# Reading a Nanobody Interface on the RNase P Protein

The surface in question is a mostly helical face of the target, with greasy side chains set among charged and polar ones. A nanobody of 115 residues covers it, using all three of its variable loops (CDR1, CDR2 and CDR3) and some of the framework beside them. The target is the ribonuclease P protein component from Cytophagales, the protein partner of the RNA enzyme that trims precursor tRNAs.

Each structure here, and each verdict on binding, is computed from how a structure prediction model judges the interface; nothing is measured.

Target sequence: MSAYRLPKSGRLRGQKKIQELFKRGSSFYLQPFRVVFLKTTGTEAGHQVLFSVSKRDFKKATSRNRIKRLMKEAYRLNQNHISSLPELQIAYIYTAKEWPDFSLIQEKLIESFGRLKQYVEKS

Starting binder sequence: QVQLQESGGGLVQPGGSLRLSCAASGSSISNYVMGWYRQPPGKQREWVATITSRGTTLYADSVKGRFAISRDNAKNTVYLQMNDLKPEDTAVYYCNAAWYGTDSWGQGTQVTVSS

A model of the two together, with the target as the first chain:
């Protein structure tokens, strides 16, 4: 059994925080995701992350929850890659029509971390 | 279930180089995201480098430009080439394999950079 635990998973919650993220956040596309992010001044214990799946392409809640679980697991396994960045609020929105392959989700999530680093370092 | 064993650690002078290896057994690593972490004396384990199943690499800022992660799926092995080593790189280095629902860790290999 692995002794390693990631120090935090950080879920973005609260209607005001989510509204601020989408109102003020920057975004980019990296298929299969639209990524929205915002630097915060909060003192949370790390990044706050939201995972979403379009109802347009996946009408059943159970289908959307399965896709969210894949994204959450990919994030949990890799979140330390961005732990050195200033605190962010981040939304990952799954925008593809196809059922996701976990390998692709993990690959593209990690690629998105590289882009987040670039955006944060430019500002 | 994949089992990981690190090797290649040792004592090296500042400015020197080492190559760490991580041999995997029990399963092919070809679909896994592989990574290196390190635990400096008295500190928490910290991320160093990652290589995805498709070959994308990402590095912690502290090692970027000095360390290179690579994989050889035919040998079921991941490498960390460490160049221009500094006393701050002293740590136990751990290999990690990540896949849905599981993560595996090696036992670690000691790297000591001392003048």

Residues are counted one by one along each chain, not by an antibody numbering scheme.

In the starting model, the binder's CDR3 lies over the target's Leu70, Glu73, Leu77 and Phe102, with Trp99 and Tyr100 supplying the aromatic bulk. Val33 in CDR1 sits against the target's Gln106 and Ile110. CDR2 reaches His81 through Thr50 and Glu107 through Thr52, Arg54 and Thr56. Each variant below changes one or two residues of the best design so far.

## 1. Arginine at position 53

Take arginine in place of Ser53, in CDR2. The serine only grazes the target's Ser103 and Glu107. Is this variant likely to gain or lose affinity for the target?

Likely neither; predicted affinity about holds, and the starting design stays the best so far. Arg53 now rests on Ser103, and its backbone hydrogen-bonds to Glu107. Leu58 also reaches Ile110, but Thr56 loses its hydrogen bond to Glu107 and Asp103 its contact with Leu77. The gains and losses probably offset each other.

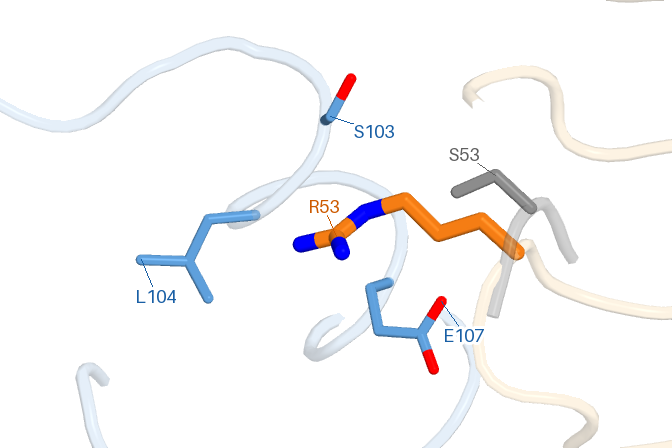
Serine (gray) to arginine (orange) at binder position 53, with the target's Ser103, Leu104 and Glu107 in blue. These views use one predicted model apiece and draw its polar contacts as dashes; some don't hold up in repeat predictions, and the text doesn't count them.

## 2. Serine at position 102

Suppose we need a binder at least as good as the best design so far. Does serine in place of Thr102, in CDR3, clear that bar? The threonine makes only slight contact with the target's Glu73 and Leu77.

Yes, it is predicted to match it, though not to replace it. Ser102 makes the same slight contact, as might be expected of a small hydroxyl side chain replacing another. Nearby, Trp99 loses its contacts with Phe102 and Ser103, and Asp103 loses Leu77. Those losses would suggest a weaker binder, so the contacts do not explain the even result.

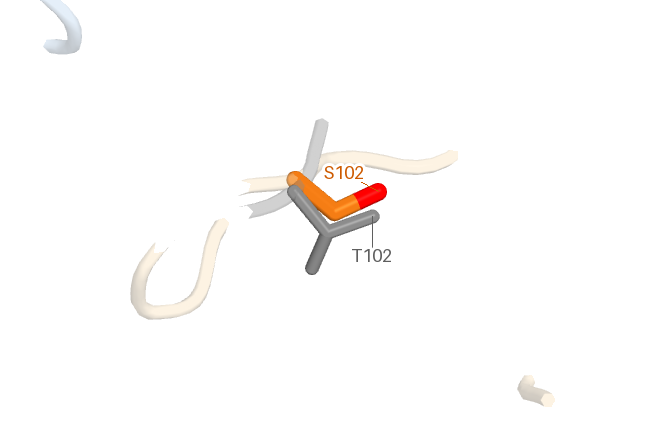
Threonine to serine at binder position 102, where no target residue is close enough to be drawn.

## 3. Asparagine at 52 with arginine at 102

This variant puts asparagine in place of Thr52 and arginine in place of Thr102. Thr52 hydrogen-bonds to the target's Glu107 and also touches Ile110; Thr102 makes its slight contact with Glu73 and Leu77. Should the pair be considered a downgrade?

Yes, a large one by prediction, and the starting design is kept. The model no longer places the binder with any confidence, so there are no new contacts to read. Serine at 102 is tolerated, but that says little about the much larger, charged arginine. Which mutation does the damage remains open.

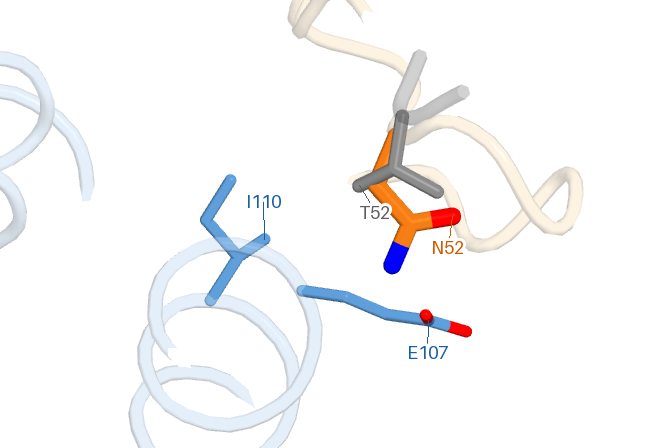
Threonine to asparagine at binder position 52, with the target's Glu107 and Ile110.

## 4. Arginine at 30 with methionine at 32

Judge a double mutation in CDR1: arginine in place of Ser30 and methionine in place of Tyr32. Neither original residue keeps a steady contact with the target. Does predicted binding drop?

No, it climbs, and this variant becomes the best design so far. Yet neither new side chain holds a steady contact either. The change appears elsewhere: the binder's Asp61 now forms a salt bridge with the target's Lys117, while Lys64 sits near that same lysine, like charge beside like. The added positive charge at 30 may favor a target surface that carries several acidic residues, but no direct contact shows it.

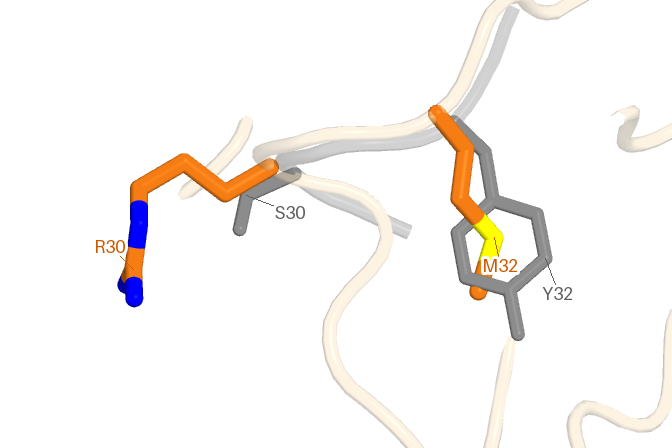
Serine to arginine at binder position 30 and tyrosine to methionine at 32, with no target residue close enough to be drawn.

## 5. Leucine at 50 with serine at 58

Now leucine replaces Thr50 and serine replaces Leu58, both in CDR2. Thr50 hydrogen-bonds to the target's His81 and packs against it; Leu58 lies on His81 and Ile110. If it isn't too much to ask, does this reduce how well the binder holds the target?

Yes, the predicted hold is greatly reduced, and the previous best is kept. Leu50 covers His81 and Ile110, but Ser58 only brushes Lys117, and the salt bridge from Asp61 to Lys117 is gone. Trp47 gains a hydrogen bond to His81. Serine is small and polar, so it probably covers the greasy Ile110 poorly, though the pair does not show how the blame divides.

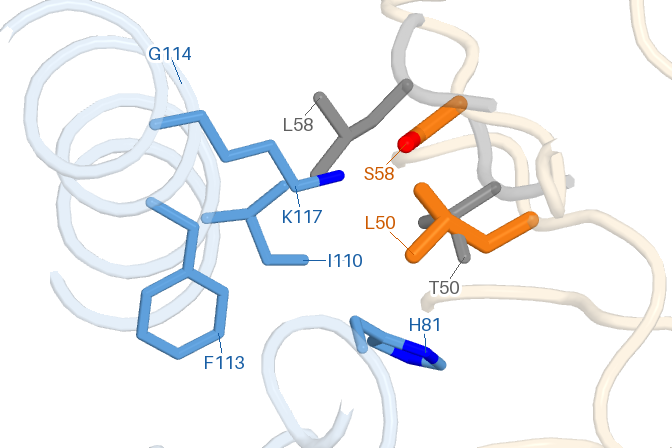
Threonine to leucine at binder position 50 and leucine to serine at 58, with the target's His81, Ile110, Phe113, Gly114 and Lys117.

## 6. Asparagine at position 103

What does asparagine in place of Asp103, late in CDR3, do to affinity for the target? The aspartate rests against the target's Leu77.

It raises it, by prediction, and the variant becomes the best design so far. Asn103 keeps Leu77 and adds Tyr4, while Trp47 gains a hydrogen bond to His81. Asparagine is close to aspartate in size but carries no charge. Shedding a negative charge beside a greasy leucine, with the target's acidic Glu73 not far off, is a plausible reason.

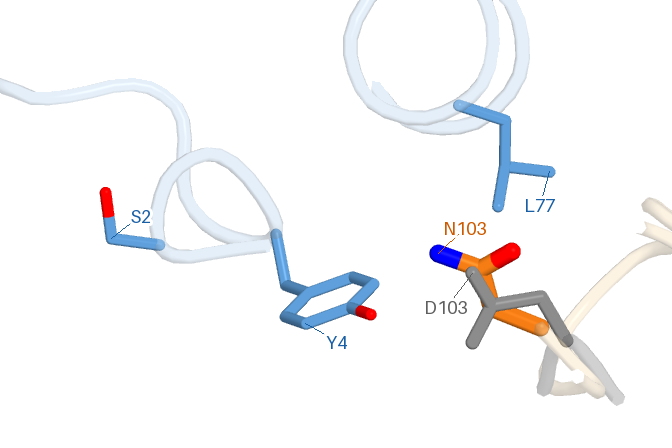
Aspartate to asparagine at binder position 103, with the target's Ser2, Tyr4 and Leu77.

## 7. Glutamate at position 99

Consider glutamate in place of Trp99, in CDR3. The tryptophan packs against the target's Phe102 and Ser103. Is the variant likely to gain or lose affinity?

Likely to lose affinity, so the tryptophan stays. Glu99 has only faint contact with Glu73, Leu77 and Phe102, and Trp47 loses its hydrogen bond to His81. Two small gains, a backbone hydrogen bond from Asn31 to Ser103 and a contact between Tyr37 and the target's Tyr4, do not make up for it. A charged side chain is probably a poor substitute for a broad aromatic one against Phe102.

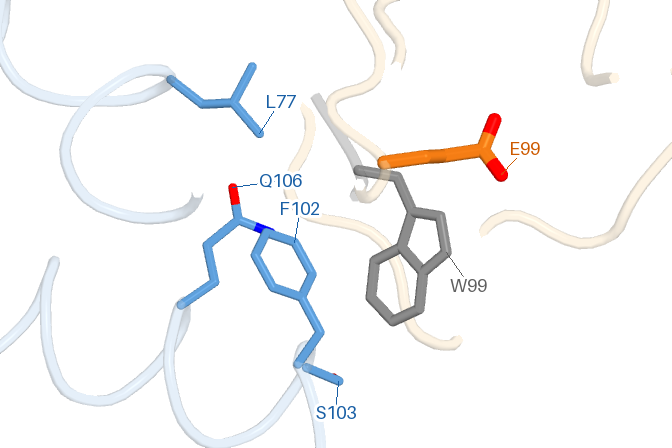
Tryptophan to glutamate at binder position 99, with the target's Leu77, Phe102, Ser103 and Gln106.

## 8. Lysine at 54 with serine at 101

Lysine replaces Arg54 in CDR2, and serine replaces Gly101 in CDR3. Arg54 packs against the target's Glu107; the backbone of Gly101 hydrogen-bonds to Glu73. Is this variant at least as good as the best design so far?

No, it is predicted to fall far short, and it is set aside. Lys54 still packs against Glu107 and keeps the positive charge. At 101, the backbone hydrogen bond moves from Glu73 to Arg76. That shift hints that the side chain added to glycine disturbs the loop, but the mutations are not separated, so the lysine may share the blame.

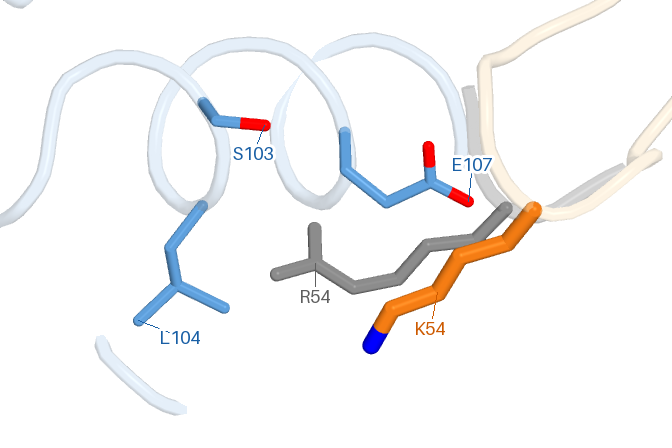
Arginine to lysine at binder position 54, with the target's Ser103, Leu104 and Glu107.

## 9. Tyrosine at position 32

This mutation puts tyrosine back in place of Met32, leaving Arg30 alone. The methionine has no steady contact with the target. Is the result a downgrade?

No, essentially a lateral move by prediction, and the methionine version remains the best design so far. Tyr32 has no steady contact either, which fits the even result. It also bears on the earlier double mutation: if 32 matters little, Arg30 probably accounts for more of that gain, although it is never tested alone.

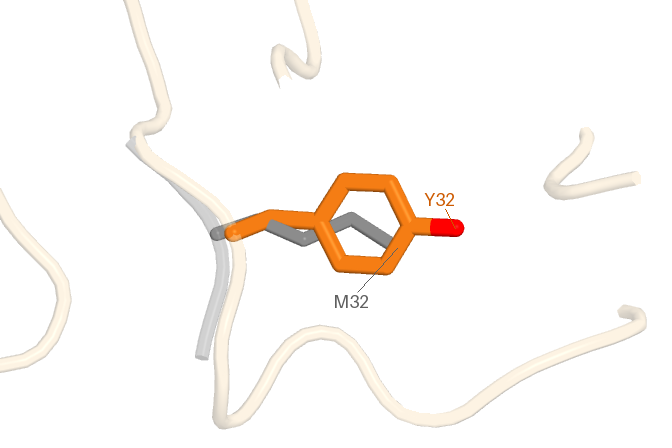
Methionine to tyrosine at binder position 32, with no target residue close enough to be drawn.

## 10. Lysine at position 98

Judge lysine in place of Ala98, at the start of CDR3. The alanine packs on the target's Leu77, and its backbone hydrogen-bonds to Gln106. Does predicted binding drop?

No, it climbs, and this becomes the best design so far. Lys98 keeps both contacts, and its side chain adds a hydrogen bond to the backbone of Leu77. The likely reason is reach: lysine is long and ends in a polar, charged group, which alanine lacks.

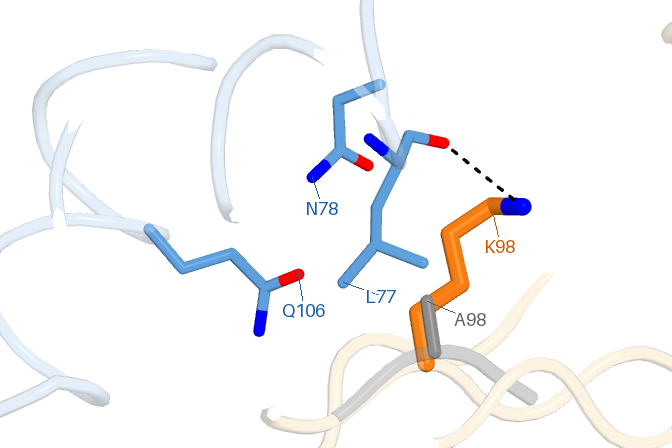
Alanine to lysine at binder position 98, with the target's Leu77, Asn78 and Gln106.

## 11. Histidine at 33 and 102

Histidine goes in twice, in place of Val33 and of Thr102. Val33 packs on the target's Gln106 and Ile110, while Thr102 barely meets Glu73 and Leu77. Might one ask whether this weakens the binder's hold?

Yes, the predicted hold is much weaker, and the best design so far is unchanged. The model finds no placement it trusts, so new contacts cannot be described. Histidine is larger and more polar than valine, a doubtful match for Ile110, but the fault could lie at either position.

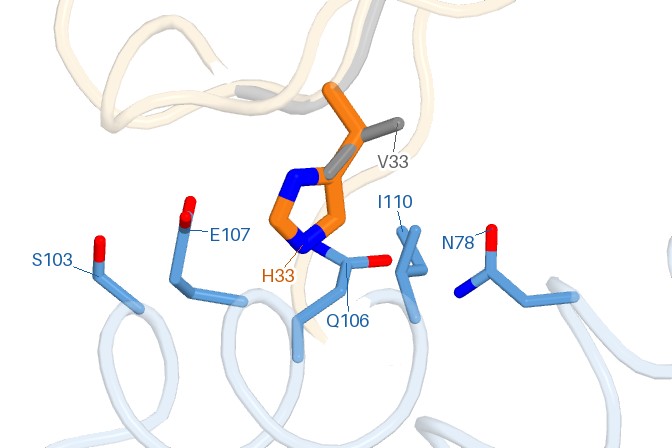
Valine to histidine at binder position 33, laid onto the earlier design's pose, with the target's Asn78, Ser103, Gln106, Glu107 and Ile110.

## 12. Isoleucine at position 33

What does isoleucine in place of Val33 do to affinity? The valine touches Gln106 and Ile110 on the target.

It lowers it, by prediction, so valine stays. Ile33 keeps Gln106 but loses Ile110. Both side chains are greasy and differ by a single carbon, so the spot is probably sensitive to size.

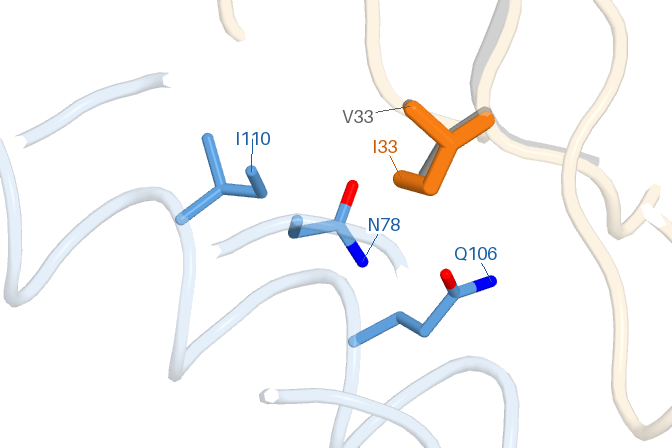
Valine to isoleucine at binder position 33, with the target's Asn78, Gln106 and Ile110.

## 13. Phenylalanine at position 50

Phenylalanine replaces Thr50, which hydrogen-bonds to the target's His81 and packs on it. Is affinity likely to rise or fall?

Likely to fall, and by a wide margin, so the threonine is kept. Phe50 covers His81 and Ile110, and Arg54 gains a salt bridge with Glu107. Against that, Tyr37 loses a hydrogen bond to Asn80, and Thr52 loses Ile110. The ring is probably too bulky here, pushing its neighbors out of place.

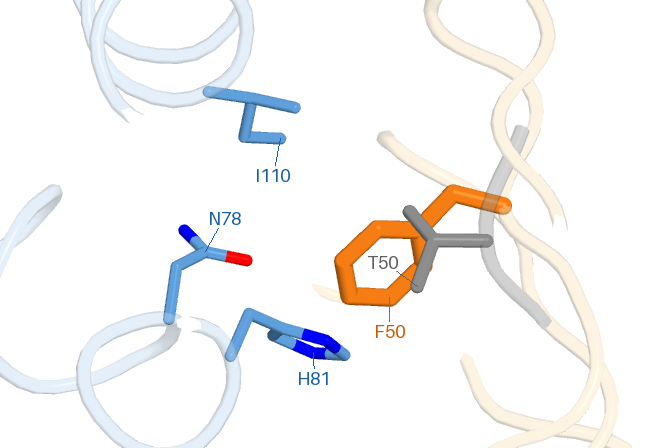
Threonine to phenylalanine at binder position 50, with the target's Asn78, His81 and Ile110.

## 14. Tyrosine at position 31

Does tyrosine in place of Asn31, in CDR1, keep the binder at least level with the best design so far? The asparagine just reaches the target's Ser103.

Yes, it is predicted to match it, without displacing it. Tyr31 touches Ser103 just as lightly. With so little contact before or after, the side chain probably has little say.

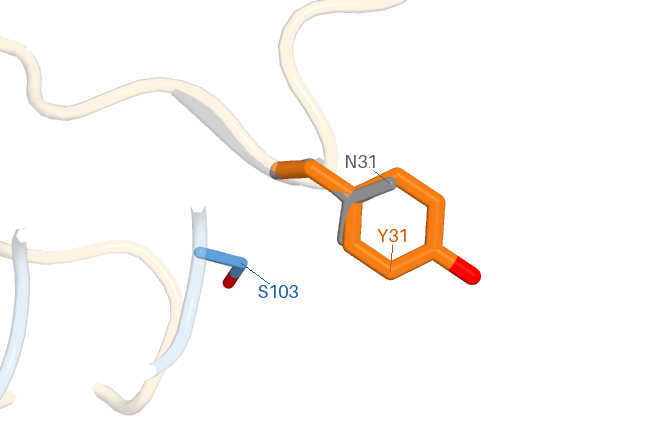
Asparagine to tyrosine at binder position 31, with the target's Ser103.

## 15. Asparagine at position 50

Asparagine replaces Thr50, whose contacts are the hydrogen bond and packing on His81. Should this count as a downgrade?

Yes, a downgrade by prediction, and threonine remains. Asn50 keeps both contacts with His81, so the loss is not explained there. Around it, Arg54 loses its backbone hydrogen bond to Glu107, and Leu58 loses Ile110. Asparagine is more polar than threonine, which may suit this partly greasy spot less well.

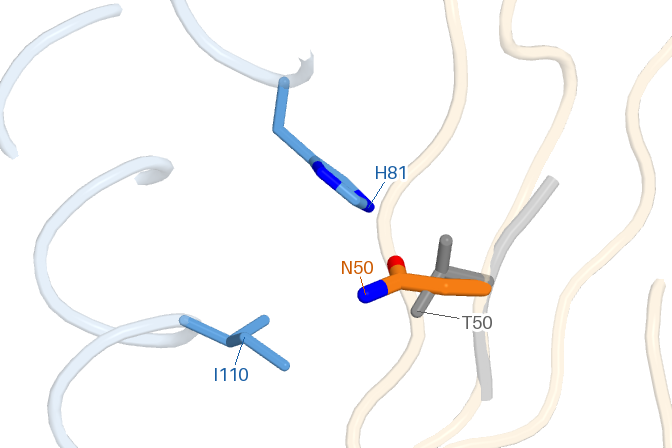
Threonine to asparagine at binder position 50, with the target's His81 and Ile110.

## 16. Tyrosine at 31 with isoleucine at 50

Judge tyrosine in place of Asn31 together with isoleucine in place of Thr50. Asn31 scarcely meets Ser103; Thr50 bonds to and packs on His81. Does predicted binding drop?

No, it holds steady, and the best design so far keeps its place. Tyr31 now packs on Ser103, and Ile50 covers His81 and Ile110. Tyr37 gains a hydrogen bond to His81 and Leu58 a contact with Phe113, while Lys98 loses its bond to the backbone of Leu77. Ile50's greasy contact probably helps offset the lost hydrogen bond.

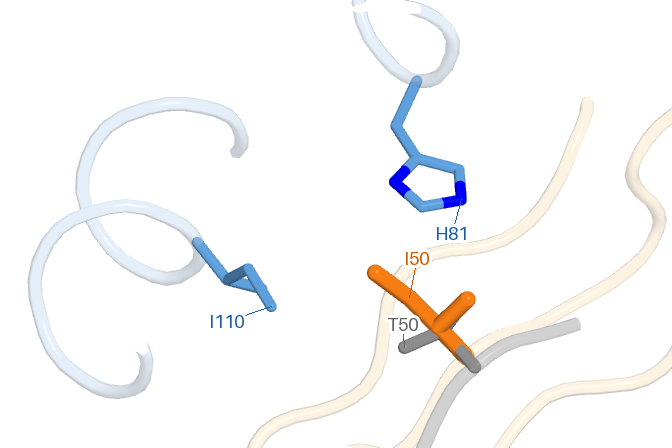
Threonine to isoleucine at binder position 50, with the target's His81 and Ile110.

## The design that stands

The best design overall is the one with Arg30, Met32, Lys98 and Asn103. It is predicted to bind far better than the start, and the model is confident of its interface.

Final binder sequence: QVQLQESGGGLVQPGGSLRLSCAASGSSIRNMVMGWYRQPPGKQREWVATITSRGTTLYADSVKGRFAISRDNAKNTVYLQMNDLKPEDTAVYYCNAKWYGTNSWGQGTQVTVSS

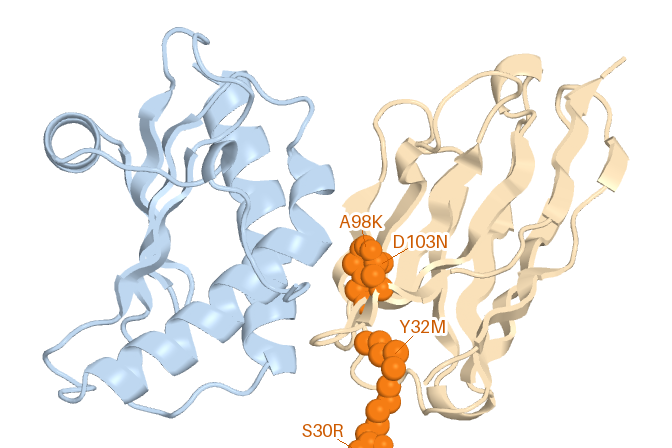
The whole final complex, target pale blue and binder pale orange, with the side chains that differ from the start as orange spheres.

## What this target wants from a binder

The predictions favor a snug, mostly greasy center with polar contacts around it. At 33, facing Gln106 and Ile110, they favor valine: isoleucine alone is worse, and histidine appears only in a much weaker pair. At 50, beside His81, threonine serves best. Isoleucine seems acceptable, though seen only alongside Tyr31, while asparagine and phenylalanine both cost affinity. Leucine there was tried only with serine at 58, so its own effect is unknown.

In CDR3, position 99 favors a broad aromatic against Phe102 rather than an acid. Position 98 rewards a long side chain that can reach the backbone of Leu77, and 103 prefers neutral asparagine to aspartate. Tyr100, which lies on Leu70, Glu73 and Phe102, is never varied, so its importance is only presumed.

Thr52, Arg54, Leu58 and Gly101 change only within pairs that do much worse. Keeping them is the cautious choice, not a proven need. Positions 31, 32 and 53 look tolerant, as does 102 toward serine; arginine and histidine at 102 remain unresolved. Arg30 probably helps, by a route the contacts do not reveal.

Above all, the predictions advise against bulk at 33 and 50 and against negative charge at 99 and 103. They also show that keeping a contact does not guarantee keeping affinity.